# Fitting a minibinder to actin-depolymerizing factor 3

How can a small helical protein grip a surface where nonpolar side chains lie among charged ones? Covering nonpolar atoms is generally favorable, but taking water away from a charge is costly unless a partner replaces it. This site on actin-depolymerizing factor 3, from flowering plants (Mesangiospermae), poses that problem to a 77-residue minibinder, which meets it with two helices and a loop.

Target sequence: MANAASGMAVHDDCKLKFMELKTKRTHRFIIYKIEELQKQVIVEKIGEPGQTHEDLAASLPADECRYAIFDFDFVSSEGVPRSRIFFVAWSPDTARVRSKMIYASSKDRFKRELDGIQVELQATDPTEMDLDVFKSRAN

Starting binder: SFMEIVEERIEIVQRKMEKLEEKFLKLLKKYIKIDEKLEGMGEIRDKFQRFMEGPFVYMGNAYVGLENELEELRALQ

Predicted structure:
């Protein structure tokens, strides 16, 4: 185990799927979940390239924490196609406090395993994951 | 009695856990609001997030420690 106290190990699939998203662009998003009993972060779900921010939001539980990576495609104000890799820390108000603590304390170590995150979004409800939020944060 | 001492210790640990939860939730709310205000500020936002990592890790470790102590105390009953 990588950590002796409250830290979480990172399952190899987490980095593997992130690299596939970053280099091959075969995944629109990745949902990560902390498995508390095994003290590790795992890949829970993969979004297909045709999916959108709406599919990402629908994949996040209303009352549980998650991390996510989202490959957001947009067109710049100059008309140029661009993309940004978002890291989303989903910590809804209705989640258990213990879960919020575990996710908050594990975030930095987990992020260090994912090289190439461009934007970080903290979200506590679905309105913080609307298209306008992603567009404004991408620039 | 021994059992009364164990019960008193359980109550103390539970109160500590409740206080830690309250402190954490207040800190998390402040963190989110400040982090949002630092959007677009690059290096400053990174430094703020790095600065806050320590307190969050400390609170998480402290909470797990209290959970372990509570579990040990309950095993004495």
């Amino acid at each position: 185990m990588a950590n002796a106290a409250s830290g979480m190990a990172v399952h190899d699939d987490c980095k593997l799927k992130f690299m596939e998203l970053k280099t091959k662009r075969t995944h629109r998003f990745i949902i990560y979940k902390i498995e508390e009993l095994q003290k590790q972060v795992i890949v829970e779900k993969i979004g297909e390239p045709g999916q959108t921010h709406e599919d990402l939001a629908a994949s996040l539980p209303a009352d549980e924490c998650r991390y996510a990576i989202f490959d957001f495609d947009f067109v710049s104000s100059e008309g140029v196609p661009r993309s940004r890799i978002f890291f989303v820390a989903w910590s809804p108000d209705t989640a258990r406090v213990r879960s919020k603590m575990i996710y908050a304390s594990s975030k930095d170590r987990f992020k260090r395993e994912l090289d190439g995150i461009q934007v970080e979004l903290q979200a506590t409800d679905p309105t913080e994951m609307d298209l306008d939020v992603f567009k404004s944060r991408a620039n | 009695s021994f059992m009364e001492i164990v019960e008193e210790r359980i109550e103390i640990v539970q109160r500590k856990m409740e206080k830690l939860e309250e402190k954490f939730l207040k800190l998390l709310k402040k963190y989110i609001k400040i982090d949002e205000k630092l959007e677009g500020m690059g290096e400053i936002r990174d430094k703020f997030q790095r600065f806050m990592e320590g307190p969050f890790v400390y609170m998480g470790n402290a909470y797990v420690g209290l959970e372990n102590e509570l579990e040990e105390l309950r095993a004495l009953q």

Both the structures and the effects described here come from computation, with nothing measured in the laboratory. Each step applies replacements together to the working design, the best binder so far.

## 1. F24M, I32T and V57H

F24M, I32T and V57H are predicted to diminish binding sharply. On the binder's first helix, Phe24 lies against target Lys100, Met101 and Ala104, and Ile32 against target Gln122. On its second helix, Val57 meets target Ser105.

The variant cannot be placed reliably, so its contacts are unknown. Losing a flat ring while making two nonpolar positions polar plausibly spoils the fit, and the starting design stays.

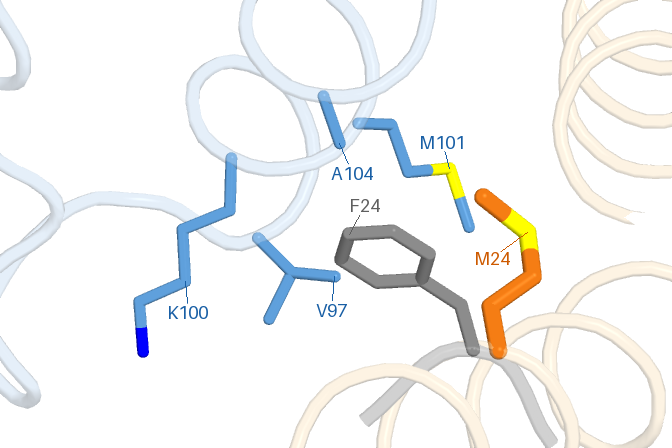
F24M laid onto the earlier pose, with the old side chain gray, the new one orange, and target Val97, Lys100, Met101 and Ala104 blue. Throughout, dashed lines are the polar contacts of just the one model drawn; a bond that most other predictions lack is treated as absent in the text.

## 2. L20A and L28F

L20A with L28F is predicted to boost binding. In the first helix, binder Leu20 only grazes target Met101, so alanine gives up little. Binder Leu28 rests on target Lys100, whereas Phe28 reaches target Ser91 and Ala104. Binder Gln49 also switches its hydrogen bonding from target Lys111 and Glu120 to Lys107.

The broad ring may fill space beside small target side chains, although its effect is not isolated. Both replacements enter the working design.

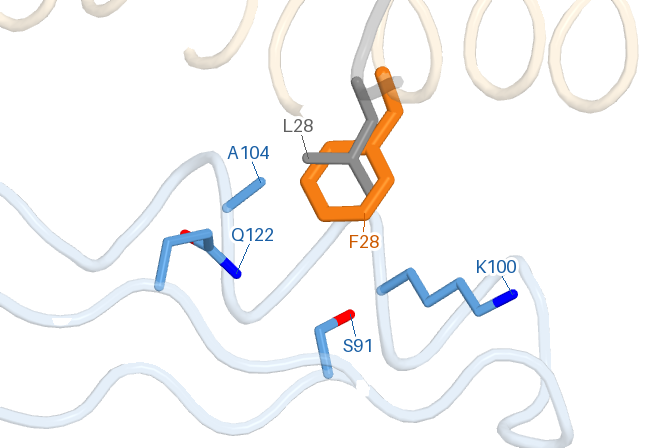
L28F beside target Ser91, Lys100, Ala104 and Gln122.

## 3. F24T, F28H and Y63F

F24T, F28H and Y63F are expected to hurt badly. Binder Phe24 and Phe28 flank target Ala104, while Tyr63, on the binder's second helix, lies against target Arg98 and Met101. No dependable pose emerges for the variant. A likely cost is exchanging the neighboring phenylalanines for smaller, more polar residues.

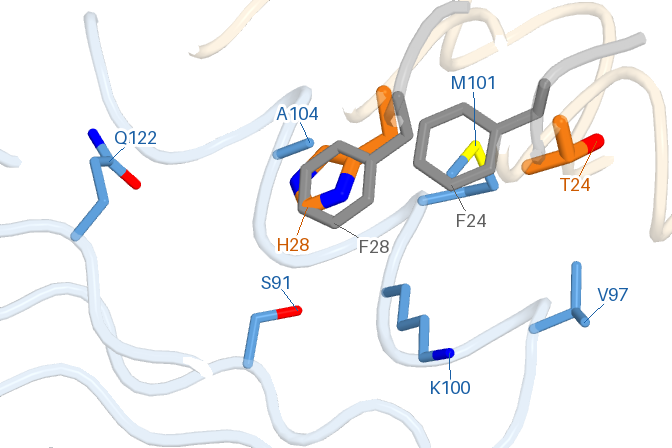
F24T and F28H with target Ser91, Lys100, Met101 and Ala104.

## 4. E39M, N61M and E67D

Together, E39M, N61M and E67D are predicted to diminish binding greatly. In the binder's loop, Met39 still touches target Arg137 but lacks glutamate's salt bridge. Binder Asn61 hydrogen-bonds to the backbone of target Ser6, while Met61 merely brushes target Asn3 and Ala4.

Binder Asp67 retains the salt bridge to target Arg98 but, one carbon shorter than glutamate, no longer packs against it. These losses may add up, and their shares cannot be separated.

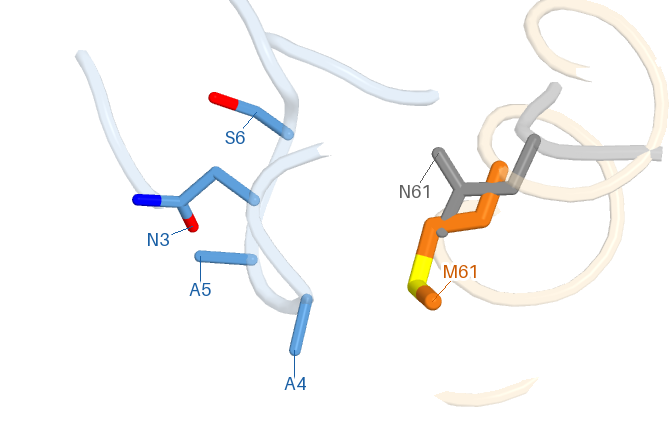
N61M near target Asn3, Ala4, Ala5 and Ser6.

## 5. E53G and V57T

The second-helix pair E53G and V57T is expected to hurt. Binder Glu53 has mixed surroundings, pairing with target Arg112 while pressing against the like-charged Asp108. Glycine gives up nearly all of this. Binder Thr57 replaces valine's packing on target Ser105 with a hydrogen bond to its backbone, and binder Phe56 loses that serine.

Glycine's flexibility may weaken the helix, and a new hydrogen bond need not repay lost packing.

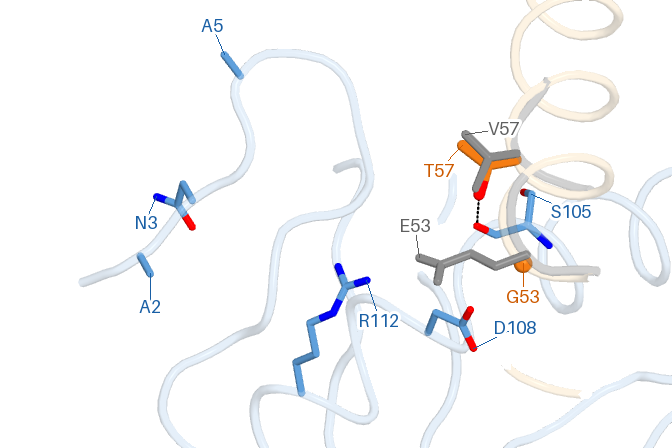
E53G and V57T opposite target Ser105, Asp108 and Arg112.

## 6. Y31T, Q49K and Y63F

Combining Y31T, Q49K and Y63F is predicted to diminish binding. Binder Tyr31 hydrogen-bonds to target Lys107 and leans on Gln122, but the short threonine holds neither. Binder Lys49 gains a salt bridge to target Glu120 in place of glutamine's bond to Lys107. Binder Phe63 keeps tyrosine's packing partners. Leaving target Lys107 without these hydrogen bonds may outweigh the new charge pair.

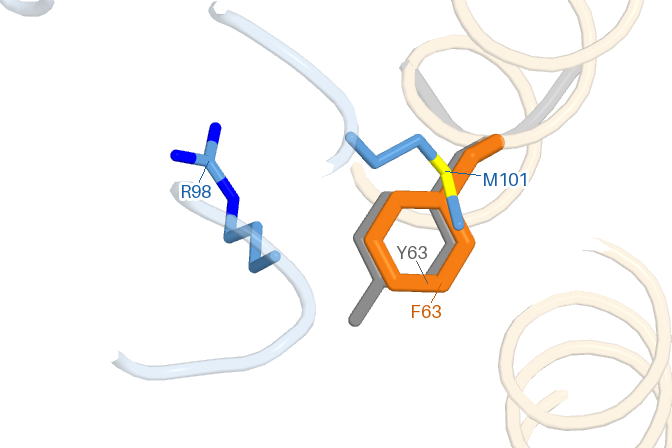
Y63F beside target Arg98 and Met101.

## 7. E21W, R45Q and N61S

E21W, R45Q and N61S are expected to hurt severely. Binder Glu21 touches target Val97, and tryptophan extends this to Lys100 and Met101. However, binder Gln45 and Ser61 lose the hydrogen bonds their predecessors make to the target backbone at Glu120 and Ser6.

The binder shifts, and its Phe24, Leu25 and Phe28 each surrender some packing. A bulky ring may gain contact at its neighbors' expense.

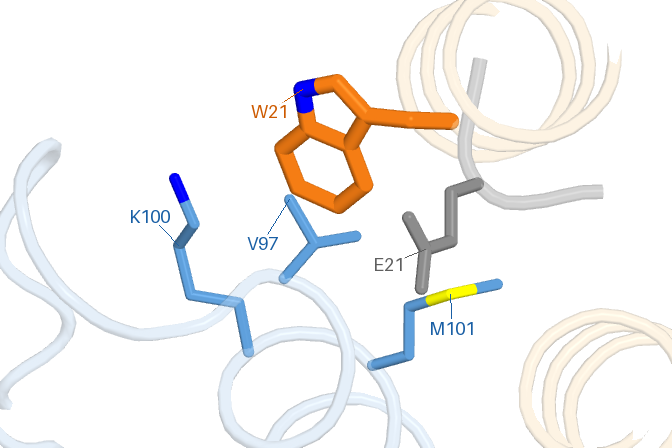
E21W with target Val97, Lys100 and Met101.

## 8. E39R and Q49N

Pairing E39R with Q49N is predicted to diminish binding. Binder Glu39 forms a salt bridge with target Arg137, whereas Arg39 finds no lasting contact, probably because the positive charges repel. Binder Asn49, shorter than glutamine, loses the hydrogen bond to target Lys107 and only skims that residue and Glu120.

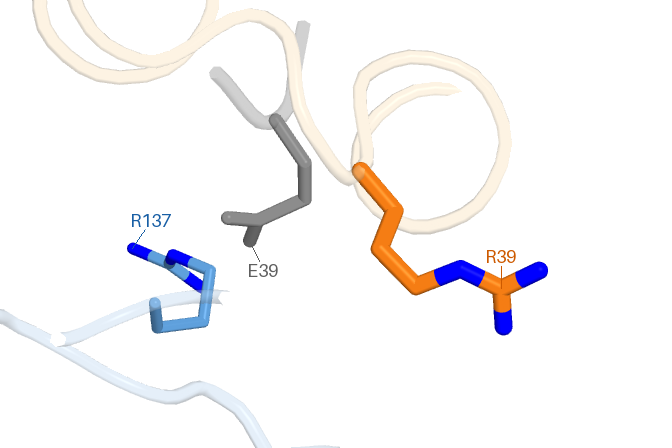
E39R and target Arg137.

## 9. E21R, F24L and R45Y

E21R, F24L and R45Y are expected to hurt greatly. They alter the binder residues that meet target Val97, the patch around Met101 and the Glu120 backbone, respectively. The variant's placement is too uncertain to read new contacts from. Leucine is nonpolar but may not substitute for the ring of binder Phe24, though either other replacement could be responsible.

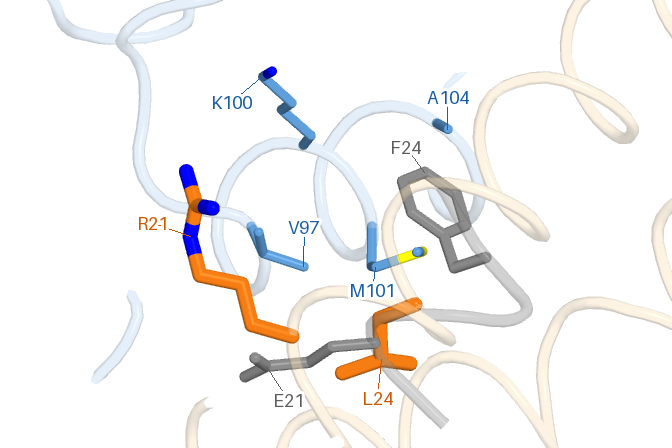
F24L and E21R with target Val97, Lys100, Met101 and Ala104.

## 10. Q49N, E53A and G60L

Q49N, E53A and G60L are expected to help. On the second helix, binder Gly60 scarcely reaches target Ser105, while Leu60 nestles against target Met101, Ile102 and Ser105. Binder Ala53 forfeits the salt bridge to target Arg112 but removes a negative charge beside Asp108. Binder Asn49 again loses the bond to target Lys107.

Leucine plausibly fills a nonpolar gap, and both leucine and alanine favor helices, but the credit belongs to the set. All three join the working design.

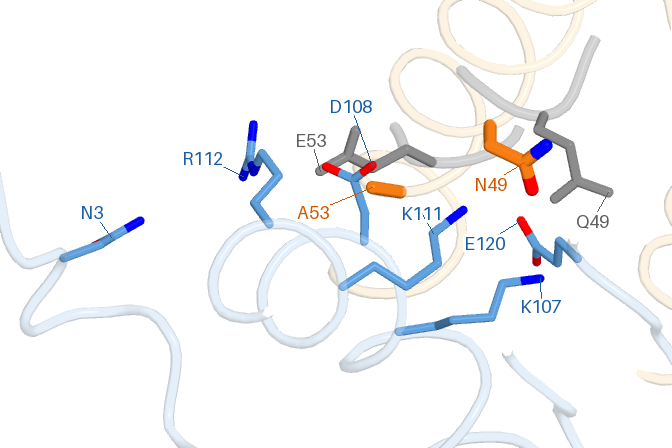
Q49N and E53A near target Lys107, Asp108, Lys111, Arg112 and Glu120.

## 11. E39L and N49S

With E39L and N49S, predicted binding is about unchanged. Binder Leu39 lies against target Arg137 without glutamate's salt bridge, and binder Ser49, like asparagine, makes only glancing contact. The loop's salt bridge therefore appears dispensable when packing remains. The working design keeps Glu39 and Asn49.

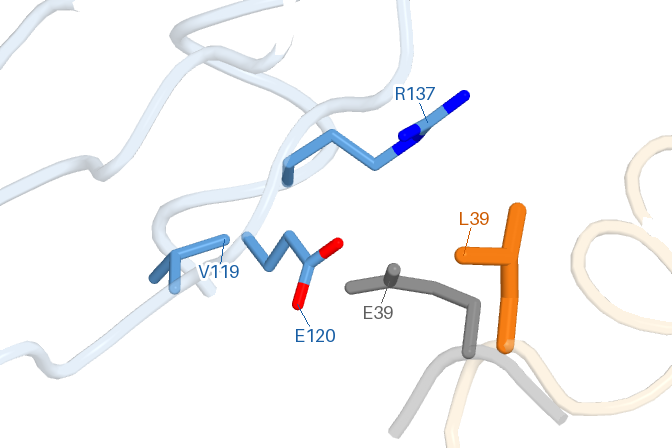
E39L beside target Val119, Glu120 and Arg137.

## 12. L25W, F28H and A53R

L25W, F28H and A53R are predicted to diminish binding. Binder Leu25 sits on target Val97, but in a shifted pose Trp25 covers target Lys100, Met101 and Ala104, and binder Phe24 loses much of its packing. Binder His28 keeps target Ala104 but loses Ser91.

Where binder Ala53 just brushes target Asp108, Arg53 approaches the positive target residues Arg109 and Arg112. Crowding and repulsion may both contribute.

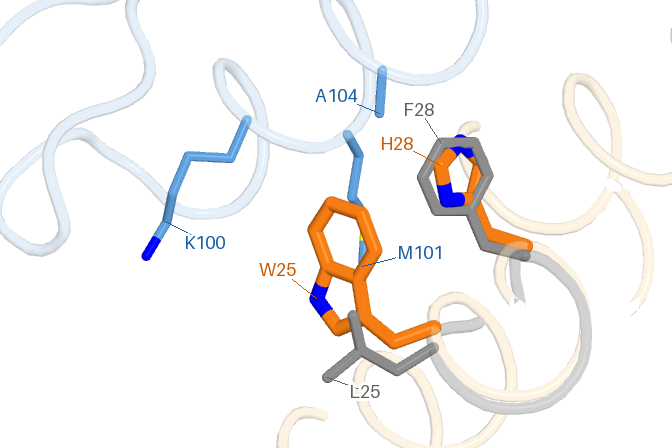
L25W and F28H, with the old binder laid onto the new pose, beside target Lys100, Met101 and Ala104.

## 13. R45H, Y63K and E67Q

Introducing R45H, Y63K and E67Q is expected to hurt badly. Binder His45 loses arginine's hold on target Glu120. Binder Tyr63 and Glu67 both engage target Arg98, but the variant sits differently, with Lys63 grazing target Ala104 and Gln67 grazing target Lys111 and Glu120. Offering target Arg98 a positive neighbor while removing its acidic partner probably disfavors the original arrangement.

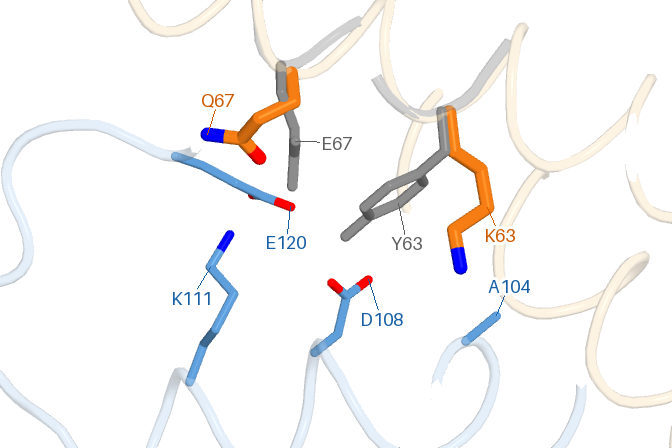
Y63K and E67Q, with the old binder laid onto the new pose, near target Ala104, Asp108, Lys111 and Glu120.

## 14. E21Y, R50Y and E67D

E21Y, R50Y and E67D are predicted to diminish binding steeply. Binder Tyr21 keeps target Val97 and adds packing and a hydrogen bond with Lys100. Binder Tyr50 largely loses arginine's contact with target Asp108, and binder Asp67 again retains only the salt bridge to target Arg98.

The pose moves, drawing binder Phe24 and Leu25 off target Val97. As in step 7, a ring at position 21 may displace useful neighbors.

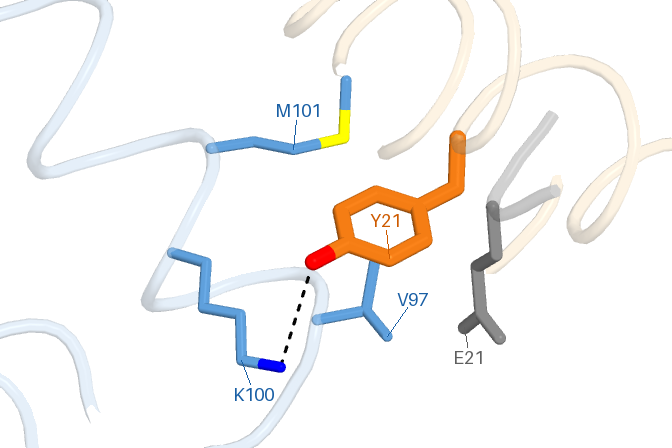
E21Y with target Val97, Lys100 and Met101.

## 15. F24Y and Y31F

F24Y with Y31F is expected to hurt severely. Binder Tyr24 gains a hydrogen bond to the backbone of target Lys100 but loses phenylalanine's packing on Val97 and Ala104. Binder Phe31 cannot make tyrosine's hydrogen bond to target Lys107.

Only a hydroxyl is added to one ring and removed from the other. The result suggests that position 24 suits a wholly nonpolar ring, that position 31 benefits from a polar tip, or both.

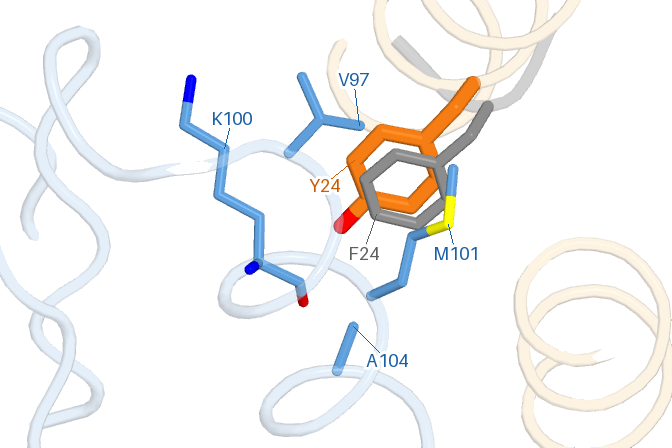
F24Y among target Val97, Lys100, Met101 and Ala104.

## 16. F24N and Y63F

The pair F24N and Y63F is predicted to diminish binding. Of the target patch under binder Phe24, Asn24 retains only Met101, while binder Leu25 and Phe28 pick up target Lys100. Binder Phe63 loses its hold on target Arg98 and Met101. Since it keeps those contacts in step 6, the missing hydroxyl alone seems an insufficient explanation.

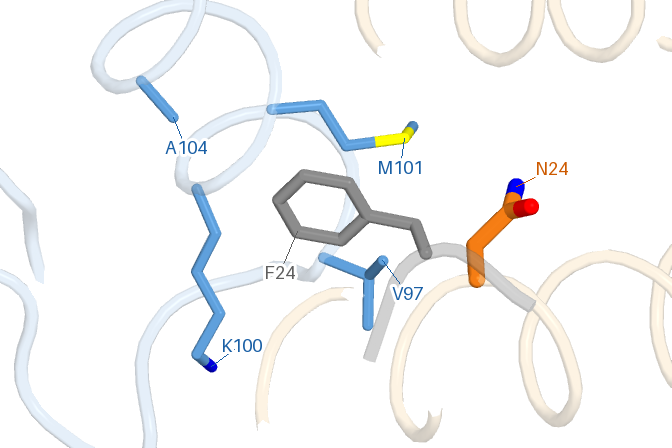
F24N with target Val97, Lys100, Met101 and Ala104.

## 17. F24S, E39Q and V57T

F24S, E39Q and V57T are expected to hurt. Binder Ser24 likewise retains only target Met101. Binder Gln39 stays against target Arg137, with a hydrogen bond replacing the salt bridge, and binder Thr57 and Leu60 no longer pack against target Ser105. Reduced nonpolar coverage is a likelier cause than the lost charge, given step 11.

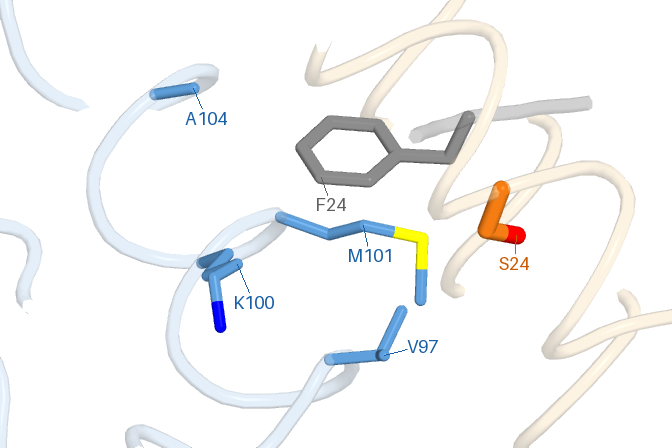
F24S beside target Val97, Lys100, Met101 and Ala104.

## The resulting design and what the target wants

The best design is that of step 10. It carries L20A, L28F, Q49N, E53A and G60L, which together are predicted to boost binding greatly over the start, and its interface is modelled with confidence.

Final binder: SFMEIVEERIEIVQRKMEKAEEKFLKLFKKYIKIDEKLEGMGEIRDKFNRFMAGPFVYMLNAYVGLENELEELRALQ

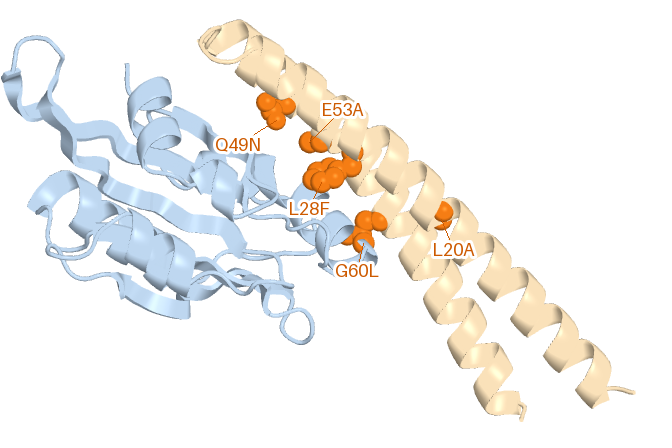
The final complex, with the target pale blue, the binder pale orange and the side chains that differ from the start as orange spheres.

The predictions favor close nonpolar coverage of the target helix from Val97 to Ser105. The binder supplies this with phenylalanines at 24, 28 and 56 and aliphatic side chains at 25, 57 and 60. Every variant replacing Phe24 fares worse, though always alongside other replacements.

Around that core, they favor polar groups with enough reach: binder Tyr31 for target Lys107, binder Arg45 for the target Glu120 backbone, and binder Tyr63 and Glu67 for target Arg98. Elsewhere the binder seems more tolerant, accepting glutamate or leucine at 39, a small polar residue at 49 and alanine at 53.

The same predictions argue against small or polar residues at binder position 24, histidine at 28, bulky rings at 21 or 25, glycine at 53 and aspartate at 67. They also disfavor positive charges at 39, 53 or 63, which face target arginines. A new contact is expected to help most when it leaves the central packing in place.